The target is a carbohydrate-binding family 25 protein from Syntrophomonadaceae.

Target sequence: MASEIRMQGGVVASPYPVNTGENLKIIYNGLLAQSGADRVFLHMGYGPSTHWASIHDQEMMRTDRGFETTLKVERPDRINFCFKDSANNWDNNNGMNWSV

Starting nanobody, numbered sequentially along the chain: DVQLVESGGGLVQPGGSLRLSCAASESFSINVMDAWYRQGPGEQRELVAVIFSDDRLRYADSVKGRFTISRDNAKNMVYLLMSNLRPEDTAVYYCNRNLHRPWGQGTQVTVSS

Here is the predicted structure of the unmutated complex.
Amino acid sequence: MASEIRMQGGVVASPYPVNTGENLKIIYNGLLAQSGADRVFLHMGYGPSTHWASIHDQEMMRTDRGFETTLKVERPDRINFCFKDSANNWDNNNGMNWSV
Amino acid sequence: DVQLVESGGGLVQPGGSLRLSCAASESFSINVMDAWYRQGPGEQRELVAVIFSDDRLRYADSVKGRFTISRDNAKNMVYLLMSNLRPEDTAVYYCNRNLHRPWGQGTQVTVSS
């Protein structure tokens, strides 16, 4: 049975832990989702939380649990992320972002 | 580089009111998200109120009905009107525009009898 991690601000990631080469599923139901956003994008990067590398935006799919997406873990580094909508609004977990 | 300056904090008795102001050094050509946050002693920063880019408003449950966020885009100002203040509202208050860094110095609000 795959484990998951539930983080503050409406984020669930699975599996936890995740290994390089595996697929990581992220579920988001935080500020933007609860405030009626029509489109939400994962904004992610690898490495230290203070310096993100290989930054990538990926549109998430609306589901019954909010917004979801899956990414393949390409590097054995920390994965840092936050969320944005199509209208210049961001949810960065009150400045802390999220990491797995 | 956007600079944010918070002001209007102070010492106030329970039930009192304060109006916080946030001056930004530059404007955007389009509306962006503006928000107020606060951080109490030993606590994590929390969202207090937000104006989304389309002017929709959202408040933390702990402040609904007591706080009002507003902005004046012509003056590059964001405001937080706080009424019926309680001791648990004691915190440093920060504004942020479009969640870009860095954070300002904040303005201290202390609610104490």
């Amino acid at each position: 049975m795959a484990s998951e991690i539930r983080m503050q601000g409406g984020v669930v990631a699975s599996p936890y832990p995740v290994n390089t080469g595996e697929n990581l599923k992220i579920i988001y139901n935080g500020l933007l989702a609860q405030s009626g956003a029509d489109r939400v994008f994962l904004h992610m990067g690898y490495g230290p939380s203070t310096h993100w590398a290989s930054i990538h935006d990926q549109e998430m799919m609306r589901t019954d649990r909010g917004f979801e997406t899956t990414l393949k873990v390409e590097r054995p580094d920390r994965i840092n992320f936050c969320f944005k909508d199509s209208a210049n609004n961001w949810d960065n977990n009150n400045g802390m972002n999220w990491s797995v | 580089d956007v600079q944010l300056v918070e002001s209007g904090g102070g010492l106030v008795q329970p039930g009192g009111s304060l109006r916080l102001s946030c001056a930004a050094s530059e404007s955007f050509s389009i509306n962006v998200m503006d928000a107020w946050y606060r951080q109490g002693p030993g606590e994590q920063r929390e969202l207090v109120a937000v104006i989304f880019s389309d002017d929709r408003l959202r408040y933390a449950d702990s402040v609904k009905g007591r706080f009002t966020i507003s902005r004046d885009n012509a003056k590059n100002m964001v405001y937080l009107l706080m009424s019926n203040l309680r001791p648990e509202d004691t915190a440093v208050y920060y504004c942020n525009r479009n969640l870009h860094r860095p954070w300002g110095q904040g303005t201290q609000v202390t609610v104490s009898s």

All structures and outcomes here were computed rather than measured, so every statement about binding is a prediction from a modeled interface.

The first variant, L99P in CDR3, was neither favored nor disfavored by the calculation, and the starting design remained the template. Leu99 had packed against the target's Trp90 and Asn92. Proline kept these contacts and added a backbone hydrogen bond to Asn92, with no evident benefit.

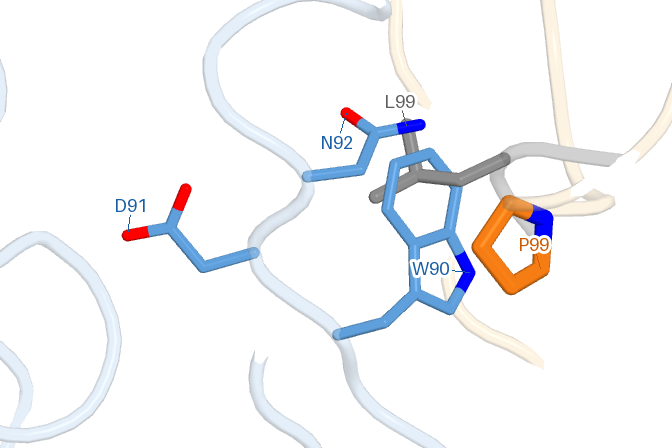
L99P near target Trp90, Asp91 and Asn92, with the old side chain in gray, the new one in orange and target residues in blue. Here and below, any dashes link polar atoms that lie close in one sampled model; only those that persist from model to model count as bonds in the text.

S53E in CDR2 was strongly disfavored. Ser53 had hydrogen-bonded to the backbone of target Ala87 and to target Asn89, the latter partly through its own backbone. With glutamate, no reliable bound arrangement emerged. A long, charged side chain probably could not fit where a small hydroxyl had approached the target so closely.

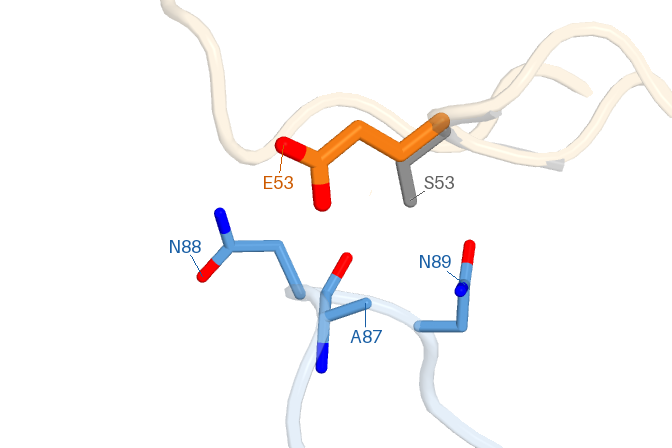
S53E, laid onto the template's pose, beside target Ala87, Asn88 and Asn89.

The calculation also strongly disfavored R56M+L99Y. Arg56 in CDR2 had hydrogen-bonded to the backbone of target Ser35, which methionine's side chain cannot do, while tyrosine added bulk where Leu99 had met target Trp90 and Asn92. The variant could not be placed with confidence, and either mutation might have been responsible.

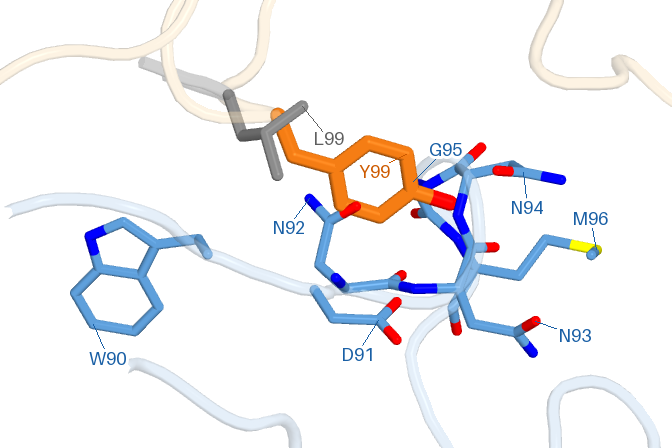
L99Y, laid onto the template's pose, beside target residues Trp90 through Met96.

F52L+R58K+L99D was heavily disfavored. In CDR2, Phe52 had packed between target Leu31, Ser35 and Asn89, and Arg58 had packed on target Gln34 while hydrogen-bonding to its backbone and to Ser35. The variant removed an aromatic ring and a guanidinium group and put a charge at the position facing target Trp90. Its placement was uncertain, and these effects could not be separated.

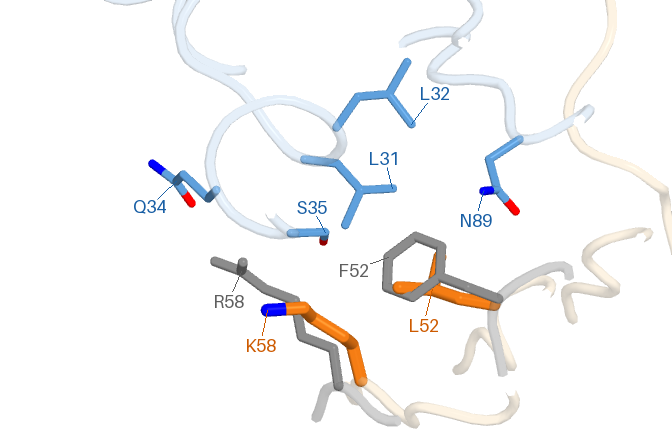
R58K and F52L near target Leu31, Leu32, Gln34, Ser35 and Asn89.

I30G in CDR1 left the calculation indifferent, and the template was kept. Ile30 had only grazed target Asn88, and glycine made no lasting contact, suggesting that this side chain contributed little.

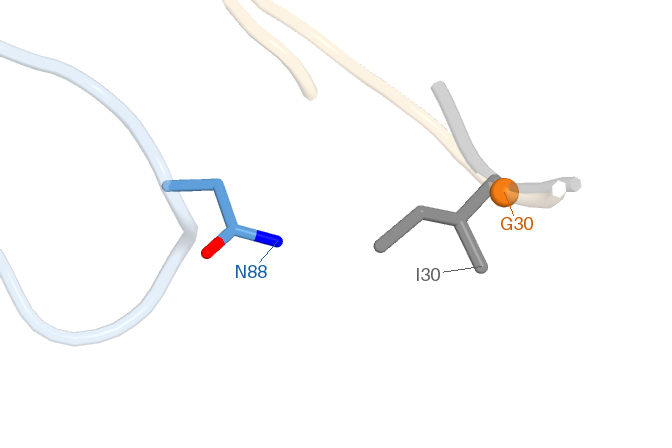
I30G near target Asn88.

L99I was likewise neutral and was not adopted. Isoleucine packed on target Trp90 and Asn92 as leucine had, and the binder's Arg58 gained a contact with target Leu31. Position 99 apparently accepted several nonpolar shapes.

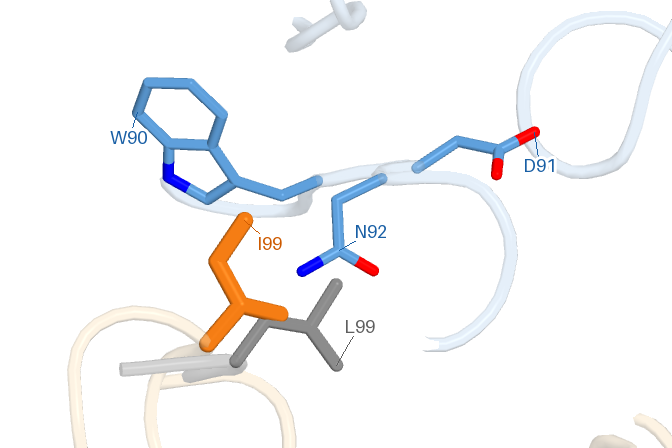
L99I beside target Trp90, Asp91 and Asn92.

S53T+R101T was favored by the calculation and became the template. Thr53 preserved serine's hydrogen bonds to target Ala87 and Asn89 and also packed against Asn89, as might be expected from keeping a hydroxyl while adding a methyl group. Position 101 in CDR3 had no persistent target contact before or after. The extra packing was a plausible explanation, although neither mutation was tested alone.

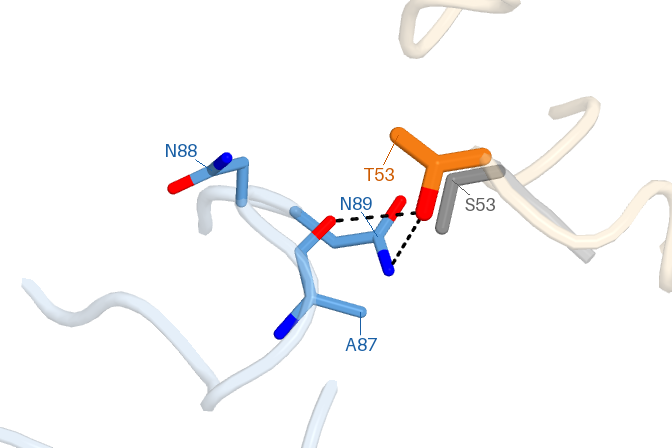
S53T beside target Ala87, Asn88 and Asn89.

T53Y+L99D was strongly disfavored. Tyrosine retained a hydroxyl but carried it on a large ring, probably too far out to reproduce the bonds from Thr53 to target Ala87 and Asn89. Aspartate replaced a leucine that, in this template, only brushed target Trp90. No dependable complex was modeled, and the earlier S53E result made position 53 a likely contributor.

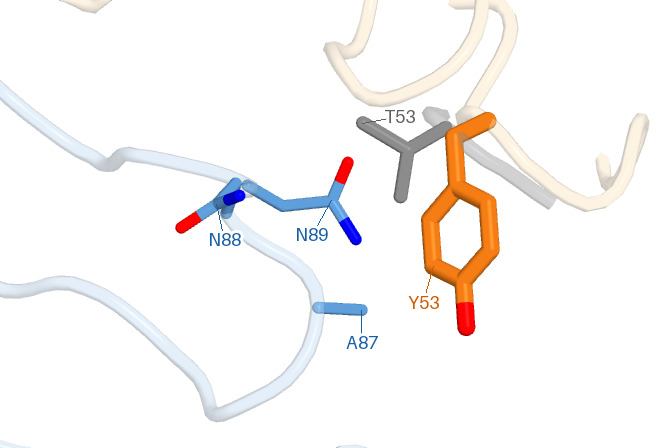
T53Y beside target Ala87, Asn88 and Asn89.

L99P, now in the background containing Thr53 and Thr101, was favored and carried forward. Proline packed against target Trp90, where leucine had made only glancing contact. Its ring suits an aromatic face and may also have stiffened CDR3. The same mutation had been neutral when leucine was already well packed, so its value seemed to depend on the rest of the design.

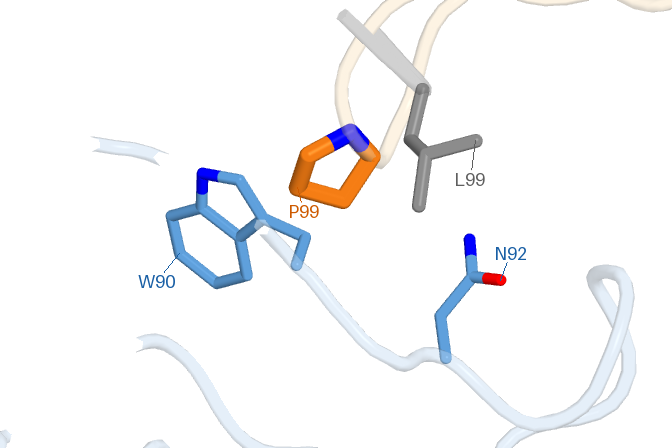
L99P near target Trp90 and Asn92.

N31L+R56Y+R58S was strongly disfavored by the calculation. The binder's Asn31 in CDR1 had scarcely reached target Asn88, but the arginines had engaged a target helix: Arg56 bonded to the Ser35 backbone, while Arg58 packed on Leu31 and Gln34 and hydrogen-bonded to Gln34 and Ser35. Replacing them together may have loosened this side of the interface, though the variant gave no trustworthy pose in which to check.

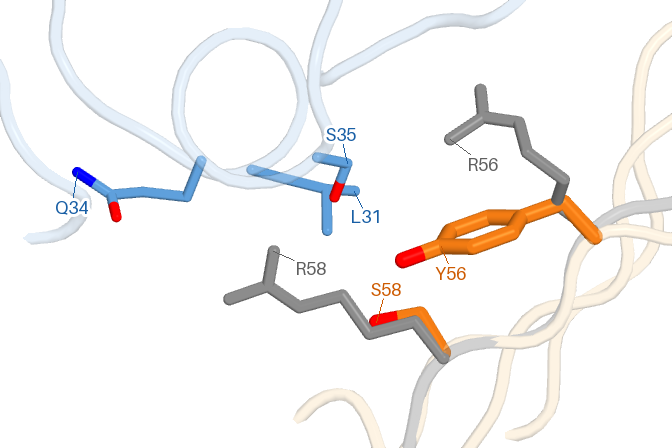
R58S and R56Y, laid onto the template's pose, near target Leu31, Gln34 and Ser35.

On its own, F52I was sharply disfavored. Phe52 had bridged the target's helical Leu31 and Ser35 and its strand residue Asn89, and with isoleucine the binder found no convincing placement. Hydrophobicity alone was therefore insufficient in the model, and the reach and flat shape of the phenyl ring probably mattered.

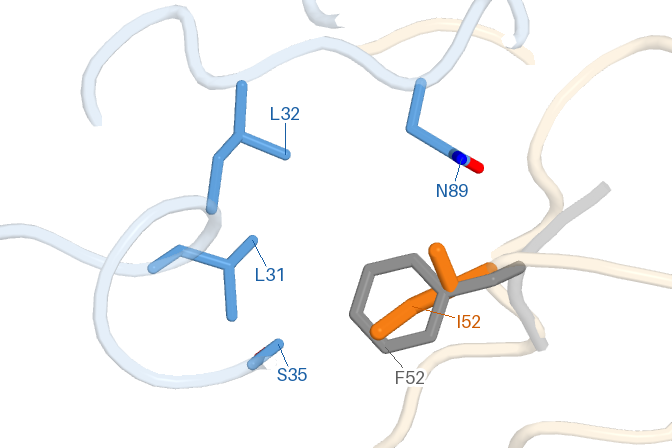
F52I, laid onto the template's pose, among target Leu31, Leu32, Ser35 and Asn89.

F52Y+N98Q was also strongly disfavored, leaving the bound arrangement unresolved. Tyrosine kept the ring that had packed on target Leu31, Ser35 and Asn89 but added a hydroxyl, which may have lacked room or a bonding partner. Glutamine lengthened a CDR3 residue that had lightly touched target Trp90, so the loss could not be assigned to tyrosine alone.

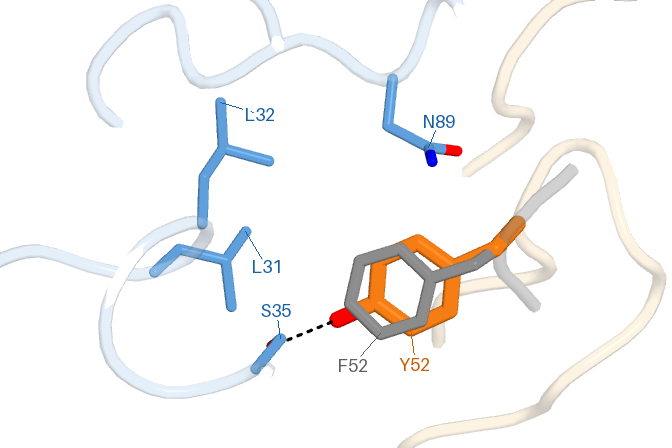
F52Y among target Leu31, Leu32, Ser35 and Asn89.

N31A made no appreciable difference to the calculation, and the template stood. Alanine skimmed target Asn88 just as asparagine had, so the amide at binder position 31 appeared dispensable.

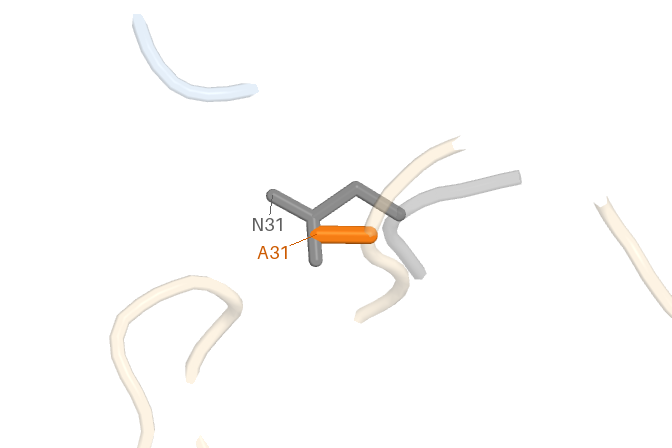
N31A, with no target residue close enough to be drawn.

M33L in CDR1 was strongly disfavored. Met33 had packed against target Asn89 and Trp90, whereas the leucine variant yielded no reliable complex. The two residues are similar in size and hydrophobicity, but methionine's longer, unbranched chain may have fitted along this strand in a way that leucine's could not.

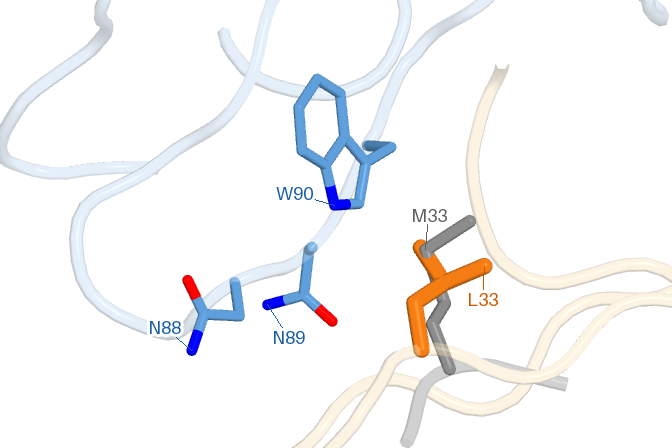
M33L beside target Asn88, Asn89 and Trp90.

The calculation heavily disfavored F52L+T53N+R58K. These mutations altered the ring lying against target Leu31, Ser35 and Asn89, the threonine nestled against target Ala87, Asn88 and Asn89, and the arginine bonded to target Gln34 and Ser35. Each kept its broad chemical class but changed shape. No credible pose remained, and the loss of Phe52 might have sufficed, given the F52I result.

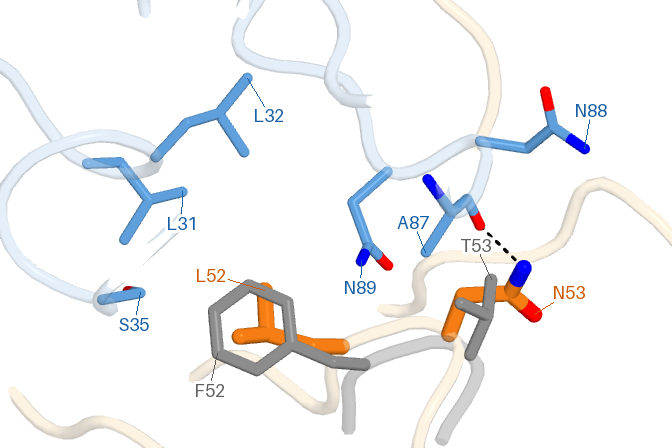
T53N and F52L near target Leu31, Leu32, Ser35, Ala87, Asn88 and Asn89.

R58H was neither favored nor disfavored and was not retained. Histidine still packed on target Leu31 but lost arginine's packing on Gln34 and its hydrogen bonds to Gln34 and Ser35. The contacts did not explain this tolerance, although it suggested that those bonds added little net benefit.

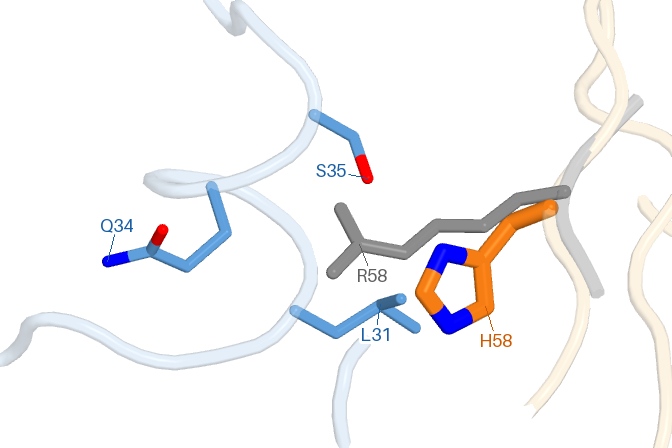
R58H beside target Leu31, Gln34 and Ser35.

T53R+R56K was strongly disfavored, with no well-defined complex. Arginine put a long, charged chain where Thr53 had fitted against target Ala87, Asn88 and Asn89, while lysine kept the charge of the residue that had bonded to the target's Ser35 backbone. Crowding at position 53 was the likelier cause, since every variant with a residue larger than threonine there had fared poorly.

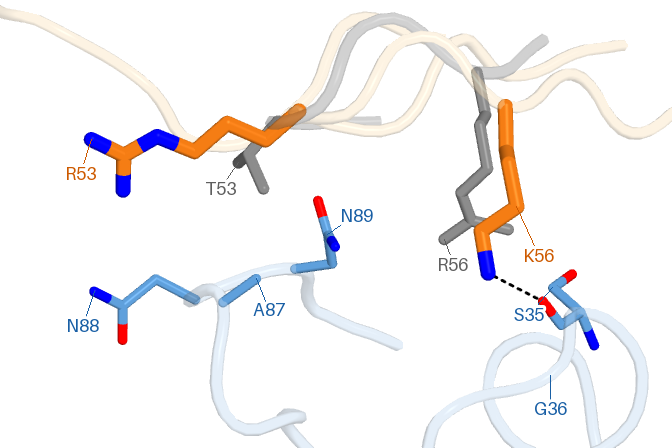
T53R and R56K, laid onto the template's pose, near target Ser35, Gly36, Ala87, Asn88 and Asn89.

D55G+N98D+H100W was favored by the calculation and became the new template. Trp100 in CDR3 packed against target Trp90, whereas His100 had made no sustained contact. Position 55 in CDR2 stayed clear of the target, and Asp98 grazed Trp90 as asparagine had. Elsewhere, the framework residue Arg45 gained packing on target Asn94, and Thr53 lost its packing on target Asn88. The broad nonpolar contact between tryptophans offered a reasonable explanation, but H100W was never tested in isolation.

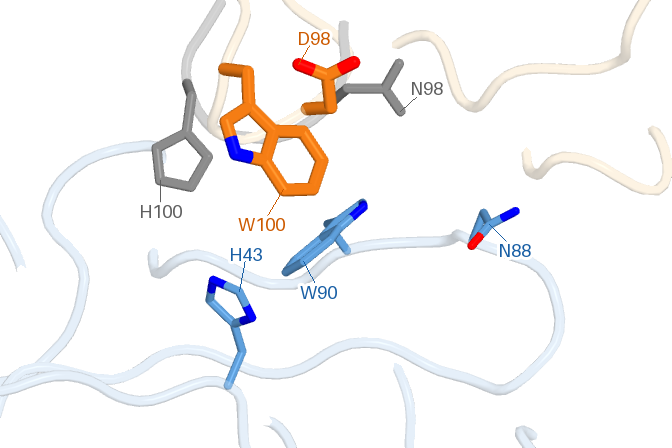
H100W and N98D near target His43, Asn88 and Trp90.

N31A+D34N+R56K came out about even in the calculation, so the template was unchanged. Binder positions 31 and 34 in CDR1 had no steady target contact with either set of residues. Lys56 only brushed target Ser35, giving up arginine's hydrogen bond to its backbone. That bond thus appeared nonessential, which supported the inference that T53R had driven the loss in T53R+R56K.

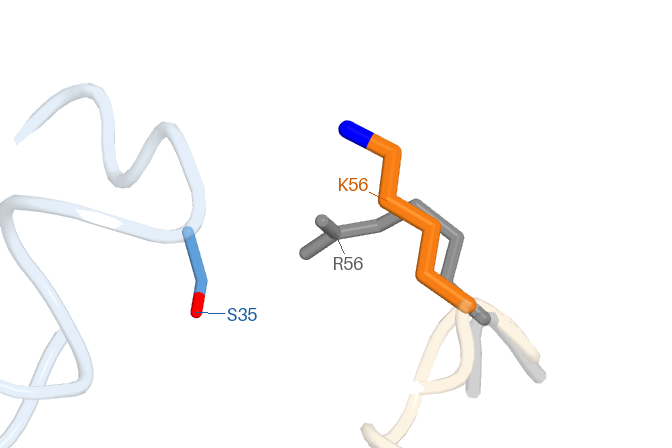
R56K near target Ser35.

The best design overall carried S53T+D55G+N98D+L99P+H100W+R101T. It was strongly favored over the starting nanobody, and its interface was predicted with confidence.

Final sequence: DVQLVESGGGLVQPGGSLRLSCAASESFSINVMDAWYRQGPGEQRELVAVIFTDGRLRYADSVKGRFTISRDNAKNMVYLLMSNLRPEDTAVYYCNRDPWTPWGQGTQVTVSS

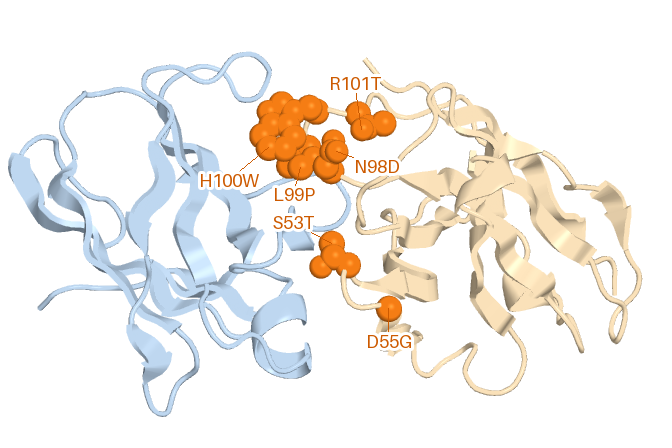
The final complex, with the target in pale blue, the binder in pale orange and side chains that differ from the start as orange spheres.

For this target, the predictions favored a closely fitted core around Asn89: a phenyl ring at binder position 52 that also reached target Leu31 and Ser35, a flexible methionine at 33 that also met target Trp90, and a small hydroxyl side chain at 53 that bonded to target Ala87 and Asn89. Target Trp90 was best served by nonpolar rings from CDR3, with proline at 99 and probably tryptophan at 100. The framework supplied further contacts, through Leu47 on target Leu31, Tyr37 and Arg45 on target Asn94, and Trp103 on target Asn94 and Gly95, although these positions were never varied.

The binder's Arg56 and Arg58 hydrogen-bonded to the target helix, but lysine at 56 and histidine at 58 were tolerated in separate variants, as were small residues at 30 and 31. The calculations argued most clearly against replacing Phe52, putting leucine at 33, or introducing anything larger than threonine at 53. Aspartate or tyrosine at 99 and the joint loss of Arg56 and Arg58 also warranted caution, though these appeared only alongside other mutations.